Residue swaps in a minibinder against a DUF2383 domain

The target is a DUF2383 domain-containing protein from Rhodobacterales.

Target sequence: MPVDTHDTTAALSQLATDIVDIIKGYEVMEKRADGDLRPIAQRLHALHEAHAAELMTVMEEMGGRPEDTGSMMGAVNQAVAAGRGWFDALDHSTLPWILTGEQRLLHSYDGALAAAETRPELQEILLDQRAALEAQIHALRKG

Starting binder, a 69-residue minibinder: SPPPTRSDILFEDILALAKFPFGSVTREQAEALYERLLAENGVDPETASPDEIREFRNRFLRQFEREYQ

A model of the two together, with the target as the first chain:
């Protein structure tokens, strides 16, 4: 039984939510990362922002509501102001938690891919984003 | 209303960070663990050094993973 449009939209919305959450995590991490962790956080933050923007465009093209994508972009752009930059620098011990979070995001991509099984253009976009993220995880585990 | 305490700020920081590796983190689970670990480790957020905060945060994340993941 092919996955219907409602199931695809729900899976994409969940993926978009997971990406926004990780972007907000990087907002904290990037400001407070020490040494070698900072460029890692900056690179992953930028990757996720690019992926979120592309996903929002795809969701609009699939007939998604503009207020839904605008809401997500607003959440991405909303600064986390109070308190978060106050405590201690984040050091190398944070890297395993970064990789844990990135690995969980790969599973969100797998869910979206399953829901996009009958939509080759969407599937290609999701596979490309997943591959880029997986390459970053692999590089960080080797480096 | 009263301003947030140093402990309130630390808890919100830890809660936000915990959502990164673990996805959905209920406030109730995180708060219960936070209060328990502060007591068990004798950490006073009002006086703790940066090193003590860093170690406490890492302990929180490890313990949260064990209990809820």
């Amino acid at each position: 039984m092919p996955v219907d449009t409602h199931d695809t939209t729900a899976a994409l919305s969940q993926l978009a939510t997971d990406i926004v959450d990780i972007i907000k995590g990087y907002e904290v991490m990037e400001k407070r990362a020490d040494g070698d962790l900072r460029p890692i956080a900056q690179r992953l933050h930028a990757l996720h922002e690019a992926h979120a923007a592309e996903l929002m465009t795809v969701m609009e093209e699939m007939g998604g509501r503009p207020e839904d994508t605008g809401s997500m972009m607003g959440a991405v752009n909303q600064a986390v102001a109070a308190g978060r930059g106050w405590f201690d620098a984040l050091d190398h011990s944070t890297l395993p938690w970064i990789l844990t979070g990135e690995q969980r995001l790969l599973h969100s991509y797998d869910g979206a891919l399953a829901a996009a099984e009958t939509r080759p253009e969407l599937q290609e976009i999701l596979l490309d984003q997943r591959a880029a993220l997986e390459a970053q995880i692999h590089a960080l585990r080797k480096g | 209303s009263p301003p947030p305490t140093r402990s309130d700020i630390l808890f919100e920081d830890i809660l936000a960070l915990a959502k990164f590796p673990f996805g959905s983190v209920t406030r109730e689970q995180a708060e219960a663990l936070y209060e328990r670990l502060l007591a068990e480790n004798g950490v006073d957020p009002e006086t703790a050094s940066p090193d003590e905060i860093r170690e406490f945060r890492n302990r929180f994340l490890r313990q949260f993973e064990r209990e809820y993941q």

All structures and binding effects described here come from computation, and none has been measured in a laboratory.

The first design makes the swap R57F in the binder's third helix, where R57 sits close to the like-charged R32 of the target. The variant is predicted to perform far better against the target than the starting binder, and it becomes the incumbent. F57 rests against target F87 and L90. On the first helix, binder D13 and L17 now reach target V28 and L17 also meets target M29, while binder R6 leaves target F87. The swap probably both removes a repulsion and covers a hydrophobic patch, though the two effects cannot be separated.

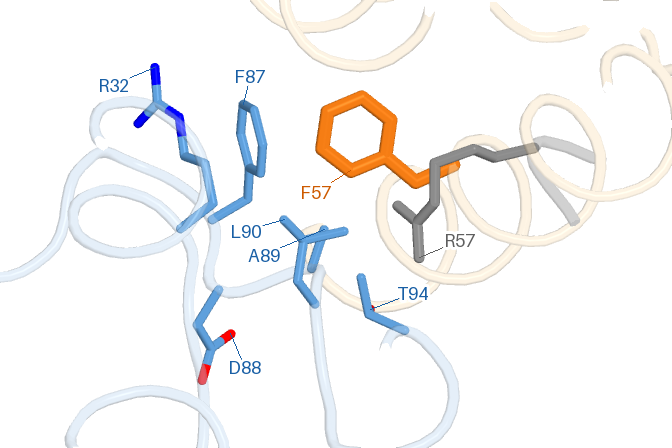
R57F near target R32, F87 and L90, with the old side chain in gray, the new one in orange and the target's residues in blue. Throughout, dashed lines are the polar contacts of just the one model drawn; the text goes by what most predictions agree on, which may be fewer bonds.

A18S alters a first-helix alanine that only grazes target W97. In the model, engagement with the target likely fades relative to the incumbent, which stays. S18 makes no lasting contact with the target, and binder F20 loses its packing against W97. A hydroxyl may be unwelcome beside this aromatic cluster, or serine's weaker preference for helix may unsettle the nearby backbone.

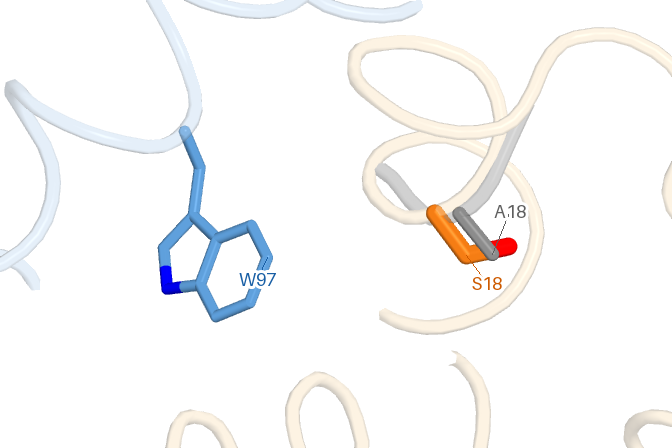
A18S beside target W97.

E65A shortens a third-helix glutamate that brushes target W97 and T100. With this swap, the binder is expected to grip the target about as tightly as the incumbent does, so it is not kept. A65 has no persistent contact, and binder I9 shifts from target W86 to R84. The glutamate apparently contributes little at this edge of the interface.

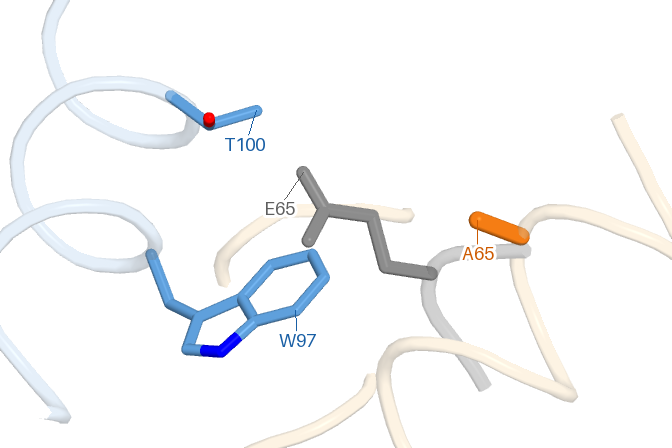
E65A with target W97 and T100.

F20Y adds a hydroxyl to a first-helix ring nestled among target I22, G25, Y26, M29, W97, I98 and G101, with its backbone hydrogen-bonded to target R104. The variant is a weaker predicted binder than the incumbent and is dropped. Y20 forms hydrogen bonds to target Y26 and E102, but gives up G25, W97 and the bond to R104. Accommodating the polar tip seems to shift the residue in a largely hydrophobic pocket, at a cost the new bonds do not repay.

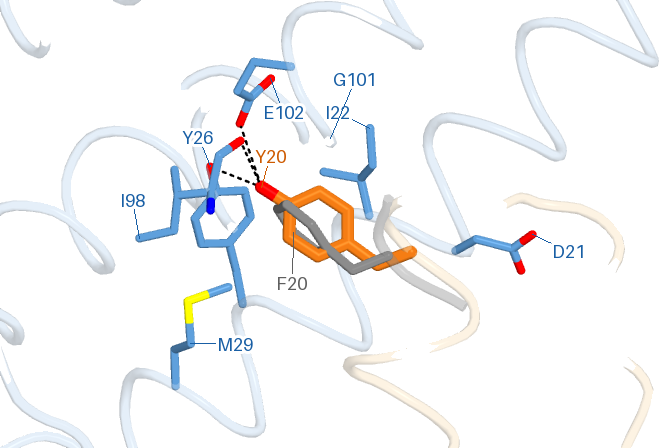
F20Y among target I22, Y26, M29, I98, G101 and E102.

D13K reverses the charge of a first-helix aspartate that lies against target V28 and forms salt bridges with target K31 and R32. Computed binding gets far worse, and the incumbent stands. The variant has no reliable docked structure, so its contacts cannot be read. The likely cause is electrostatic: a lysine forfeits the salt bridges and brings positive charge to an already positive patch.

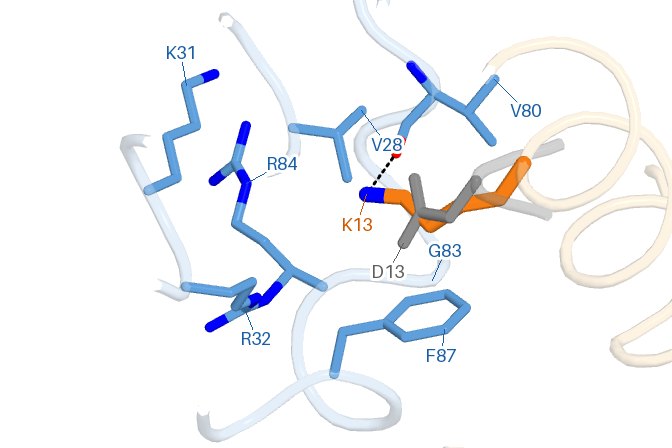
D13K with target V28, K31 and R32.

K19Y replaces a first-helix lysine that leans on target D21 and hydrogen-bonds through its backbone to target R104. The variant is predicted to show much weaker binding than the incumbent and is set aside. Y19 still touches D21, but the bond to R104 is gone, binder P21 leaves target T100, and binder F22 leaves target W97. The bulky ring may displace this whole stretch of the binder, and it also removes a positive charge from beside an acidic target residue.

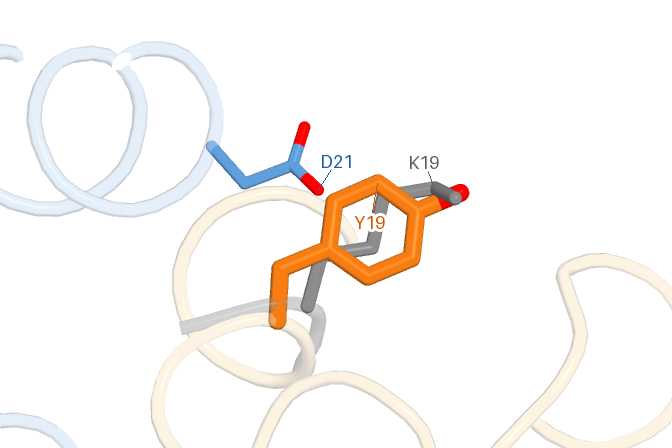
K19Y next to target D21.

F22T puts a small polar side chain at the end of the binder's first helix, where F22 packs against target W97. In the prediction, the variant performs far worse than the incumbent and is not carried forward. The model cannot place it on the target with confidence. Threonine is probably too short to cover the tryptophan as an aromatic ring does, although without a dependable structure that remains a guess.

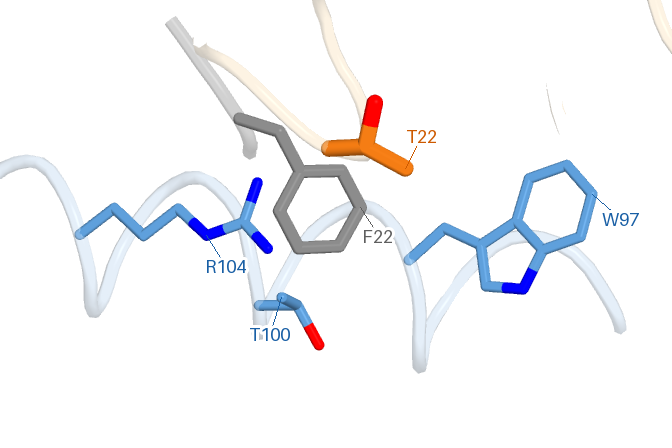
F22T with target W97, T100 and R104.

I53H changes a third-helix isoleucine that rests on F87 in a target loop. Modelled engagement likely falls off sharply, leaving the incumbent in place. H53 touches both target W86 and F87, so a shortage of contacts does not explain the result. The polar imidazole may pay a price for shedding water against these aromatic rings.

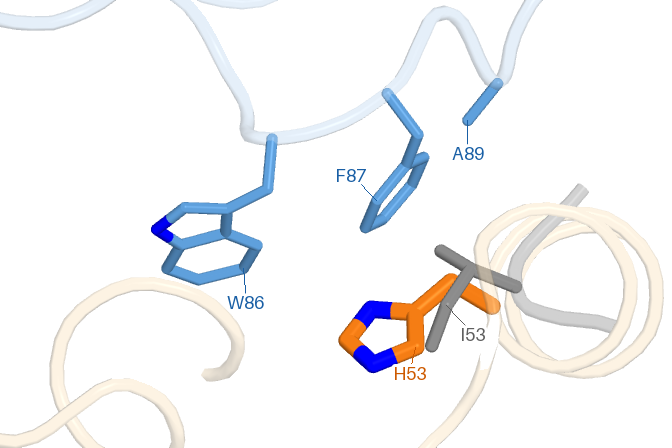
I53H with target W86, F87 and A89.

I53L exchanges the same isoleucine, lying against target F87, for its isomer. The binder is now expected to grip the target more tightly than the incumbent does, and R57F/I53L takes over. L53 packs against target W86 and F87. Binder I9 picks up target A82, and binder N58 hydrogen-bonds to the backbone of target A89, while binder K19 and F22 lose target D21 and W97, respectively. Histidine reached the same rings, so the gain plausibly reflects leucine's nonpolar character and shape, perhaps helped by its greater ease in a helix than isoleucine.

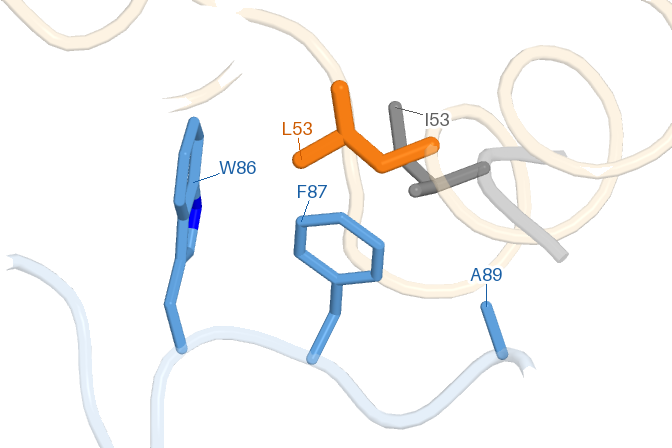
I53L with target W86, F87 and A89.

F20R introduces a charge where the binder's phenylalanine fills the pocket of target I22, G25, Y26, M29, W97, I98 and G101. The variant is computed to be a far weaker binder than the incumbent and is discarded. R20 gains a salt bridge to target E102 and a hydrogen bond to Y26, but no longer packs against M29, W97, I98 or G101. Backbone bonds from binder positions 19 and 20 to target R104 vanish, as does the one from binder L17 to target W97. As with tyrosine, new polar bonds seem a poor trade for hydrophobic fit.

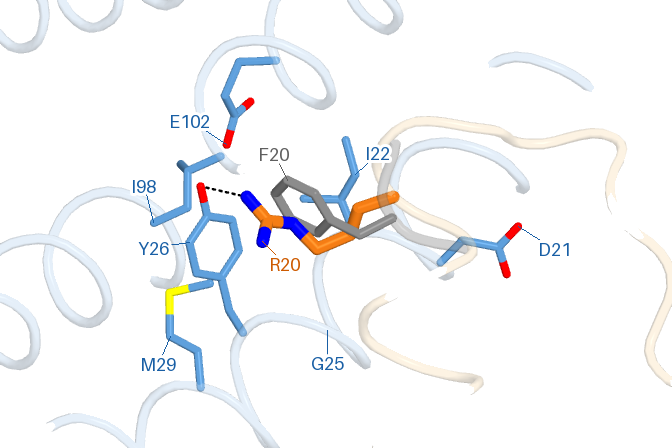
F20R among target I22, G25, Y26, M29, I98 and E102.

L53V trims the binder leucine that sits on target W86 and F87. Predicted binding gets worse, so leucine stays. V53 touches target W86 and A89 but misses F87. Binder I9, D13 and L17 lose their contacts with target A82, K31 and G25, respectively, while binder K19, F22 and R54 gain others. Valine is probably too short to span both rings, and like isoleucine it branches close to the backbone.

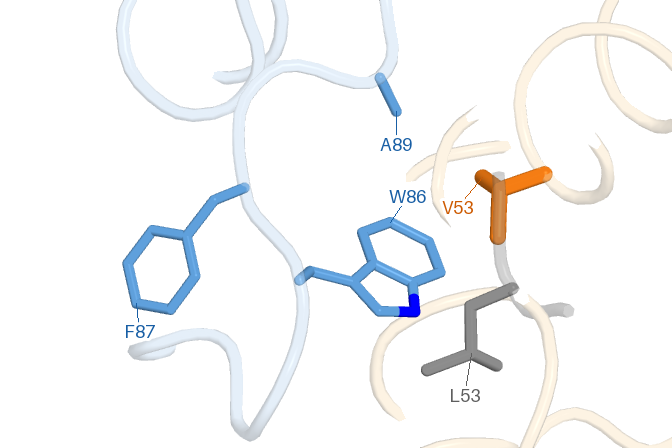
L53V with target W86, F87 and A89.

L17W enlarges a first-helix leucine that lies across target G25, V28 and M29 and hydrogen-bonds through its backbone to target W97. The model suggests far weaker binding than the incumbent's, and the swap is not kept. W17 retains V28 and M29 and reaches target L90 and T94, but loses G25 and the backbone bond. Binder D13, F20 and F57 part from target K31, W97 and A89, respectively. The indole seems too large for this spot and may push its neighbors out of position.

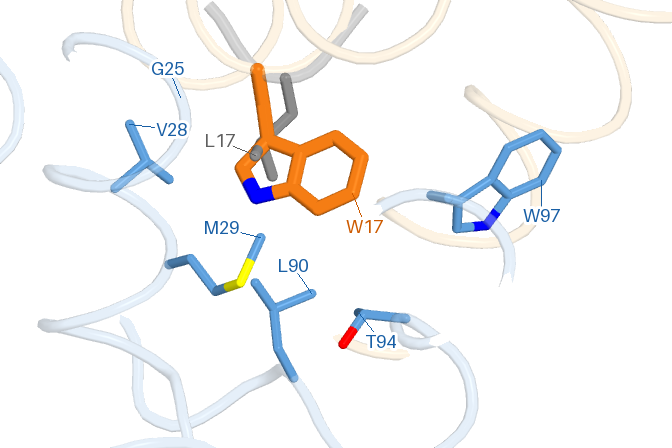
L17W among target G25, V28, M29, L90, T94 and W97.

L53W places a large aromatic side chain where the binder's leucine meets target W86 and F87. The variant is predicted to perform worse than the incumbent, which remains. W53 touches the same rings, but binder N58 loses its hydrogen bond to target A89, and binder L17 moves from target G25 to L90. Extra bulk may hold the third helix slightly off the loop. Across the swaps here, a medium-sized nonpolar side chain with leucine's shape appears to fit best.

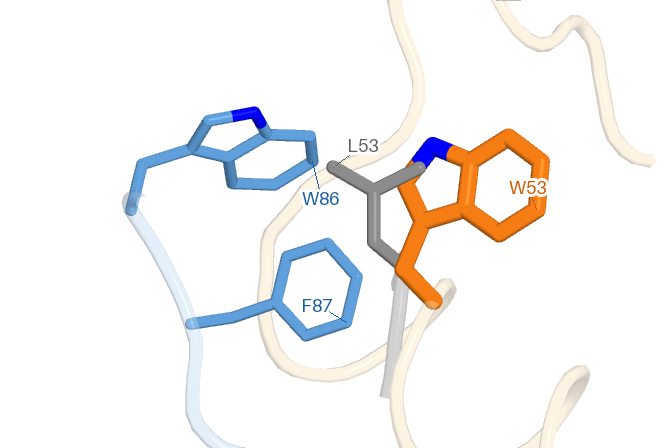
L53W with target W86 and F87.

A18F installs a ring at the binder alanine that lightly touches target W97. Engagement in the model likely fades a great deal, and the incumbent is unchanged. F18 does pack against W97, and binder K19 gains a salt bridge to target D21. However, K19 loses its backbone bond to target R104, binder F20 leaves target G25, and binder L10 leaves target W86. The ring probably crowds the segment around F20. Together with the serine result, this suggests a position suited to something both small and nonpolar.

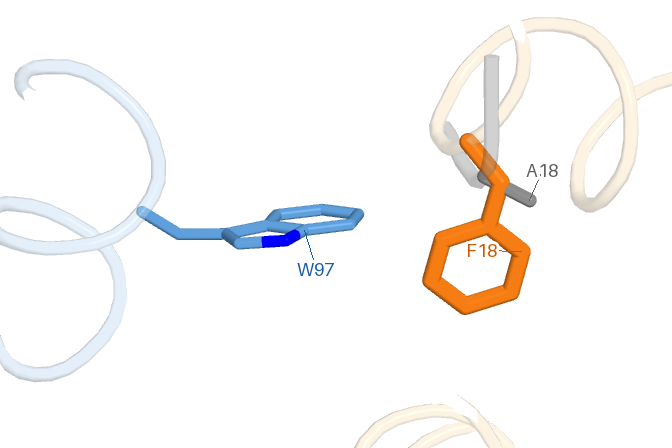
A18F beside target W97.

L17P puts proline into the first helix, replacing the leucine that contacts target G25, V28, M29 and, through its backbone, W97. The binder is expected to hold the target far more loosely than the incumbent does, and the swap is dropped. No trustworthy bound structure emerges. Proline lacks the amide hydrogen that a helix needs, so it probably distorts the backbone as well as removing leucine's packing.

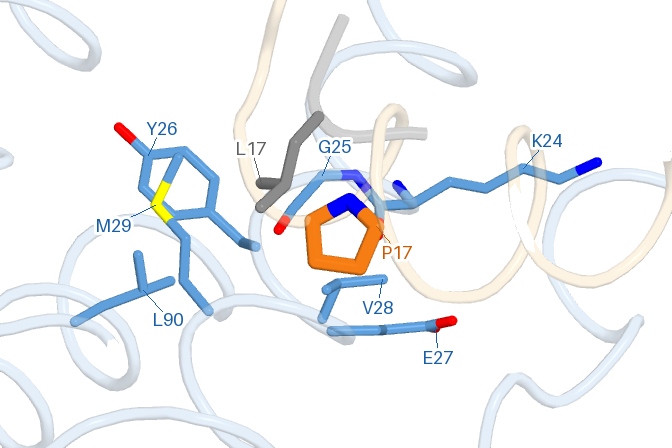
L17P, laid onto the earlier design's pose, with target G25, V28, M29 and L90.

P21V replaces a binder proline near the end of the first helix that packs against target W97 and T100 and hydrogen-bonds through its backbone to target R104. The variant is a stronger predicted binder, making R57F/I53L/P21V the incumbent. V21 keeps the same partners. Binder K19 and F22 regain target D21 and W97, and binder R54 forms a salt bridge with target D91, while binder I9, L10 and D13 lose target A82, F87 and K31, respectively. These mixed changes do not clearly explain the gain. Valine may let the backbone settle more comfortably while preserving a compact hydrophobic contact.

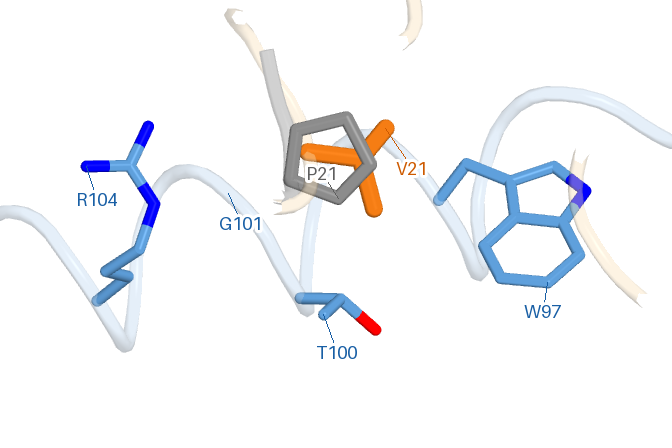
P21V with target W97, T100, G101 and R104.

F22W enlarges the binder ring that rests on target W97. Computed binding stays about where it was, so the incumbent keeps its phenylalanine. W22 maintains the W97 contact and extends to target T100, with no evident benefit. Set beside the threonine result, this suggests that a large aromatic side chain is useful here and that either ring will serve.

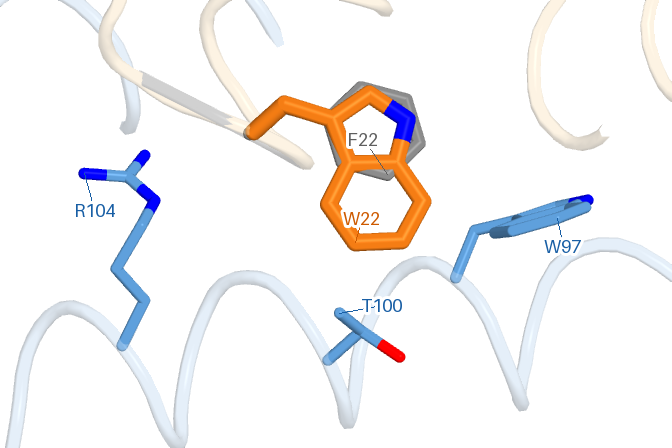
F22W with target W97, T100 and R104.

R62K exchanges a third-helix arginine lying against target W97 for another positive residue. The variant is expected to show binding on par with the incumbent and is not adopted. K62 also packs against W97, and the salt bridge from binder D13 to target K31 returns. Either long side chain can apparently lie along the tryptophan, so arginine's particular head group seems unnecessary.

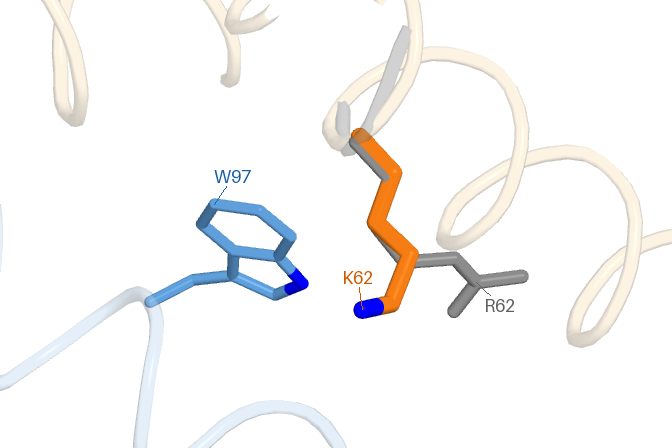
R62K beside target W97.

The best design overall is R57F/I53L/P21V. It is predicted to bind far better than the starting binder, and its interface is modelled with confidence.

Final sequence: SPPPTRSDILFEDILALAKFVFGSVTREQAEALYERLLAENGVDPETASPDELREFFNRFLRQFEREYQ

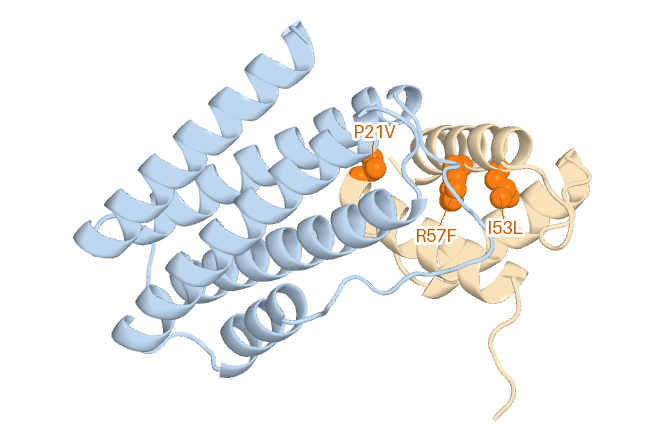
The whole final complex, with the target in pale blue, the binder in pale orange and the side chains that differ from the start as orange spheres.

The predictions favor a binder that covers this target's hydrophobic surface with closely sized nonpolar side chains. On the first helix, that means phenylalanine at 20 in the pocket around target I22, Y26, M29 and I98, leucine at 17 over target V28 and M29, and a small alanine at 18. Valine is preferred to proline at 21, and an aromatic ring at 22 suits target W97. On the third helix, leucine at 53 and phenylalanine at 57 cover the target loop from W86 to L90.

Among polar features, the predictions favor an acidic residue at binder position 13 facing target R32, lysine at 19 beside target D21, and intact backbone hydrogen bonds from positions 19 to 21 to target R104. Binder position 62 accepts lysine and 65 accepts alanine with little modelled change. The predictions argue against positive charge near target R32, polar groups at binder positions 18, 20, 22 and 53, oversized rings at 17, 18, 19 and 53, and proline at 17. Added contacts offer little when they come at the expense of the fit around them.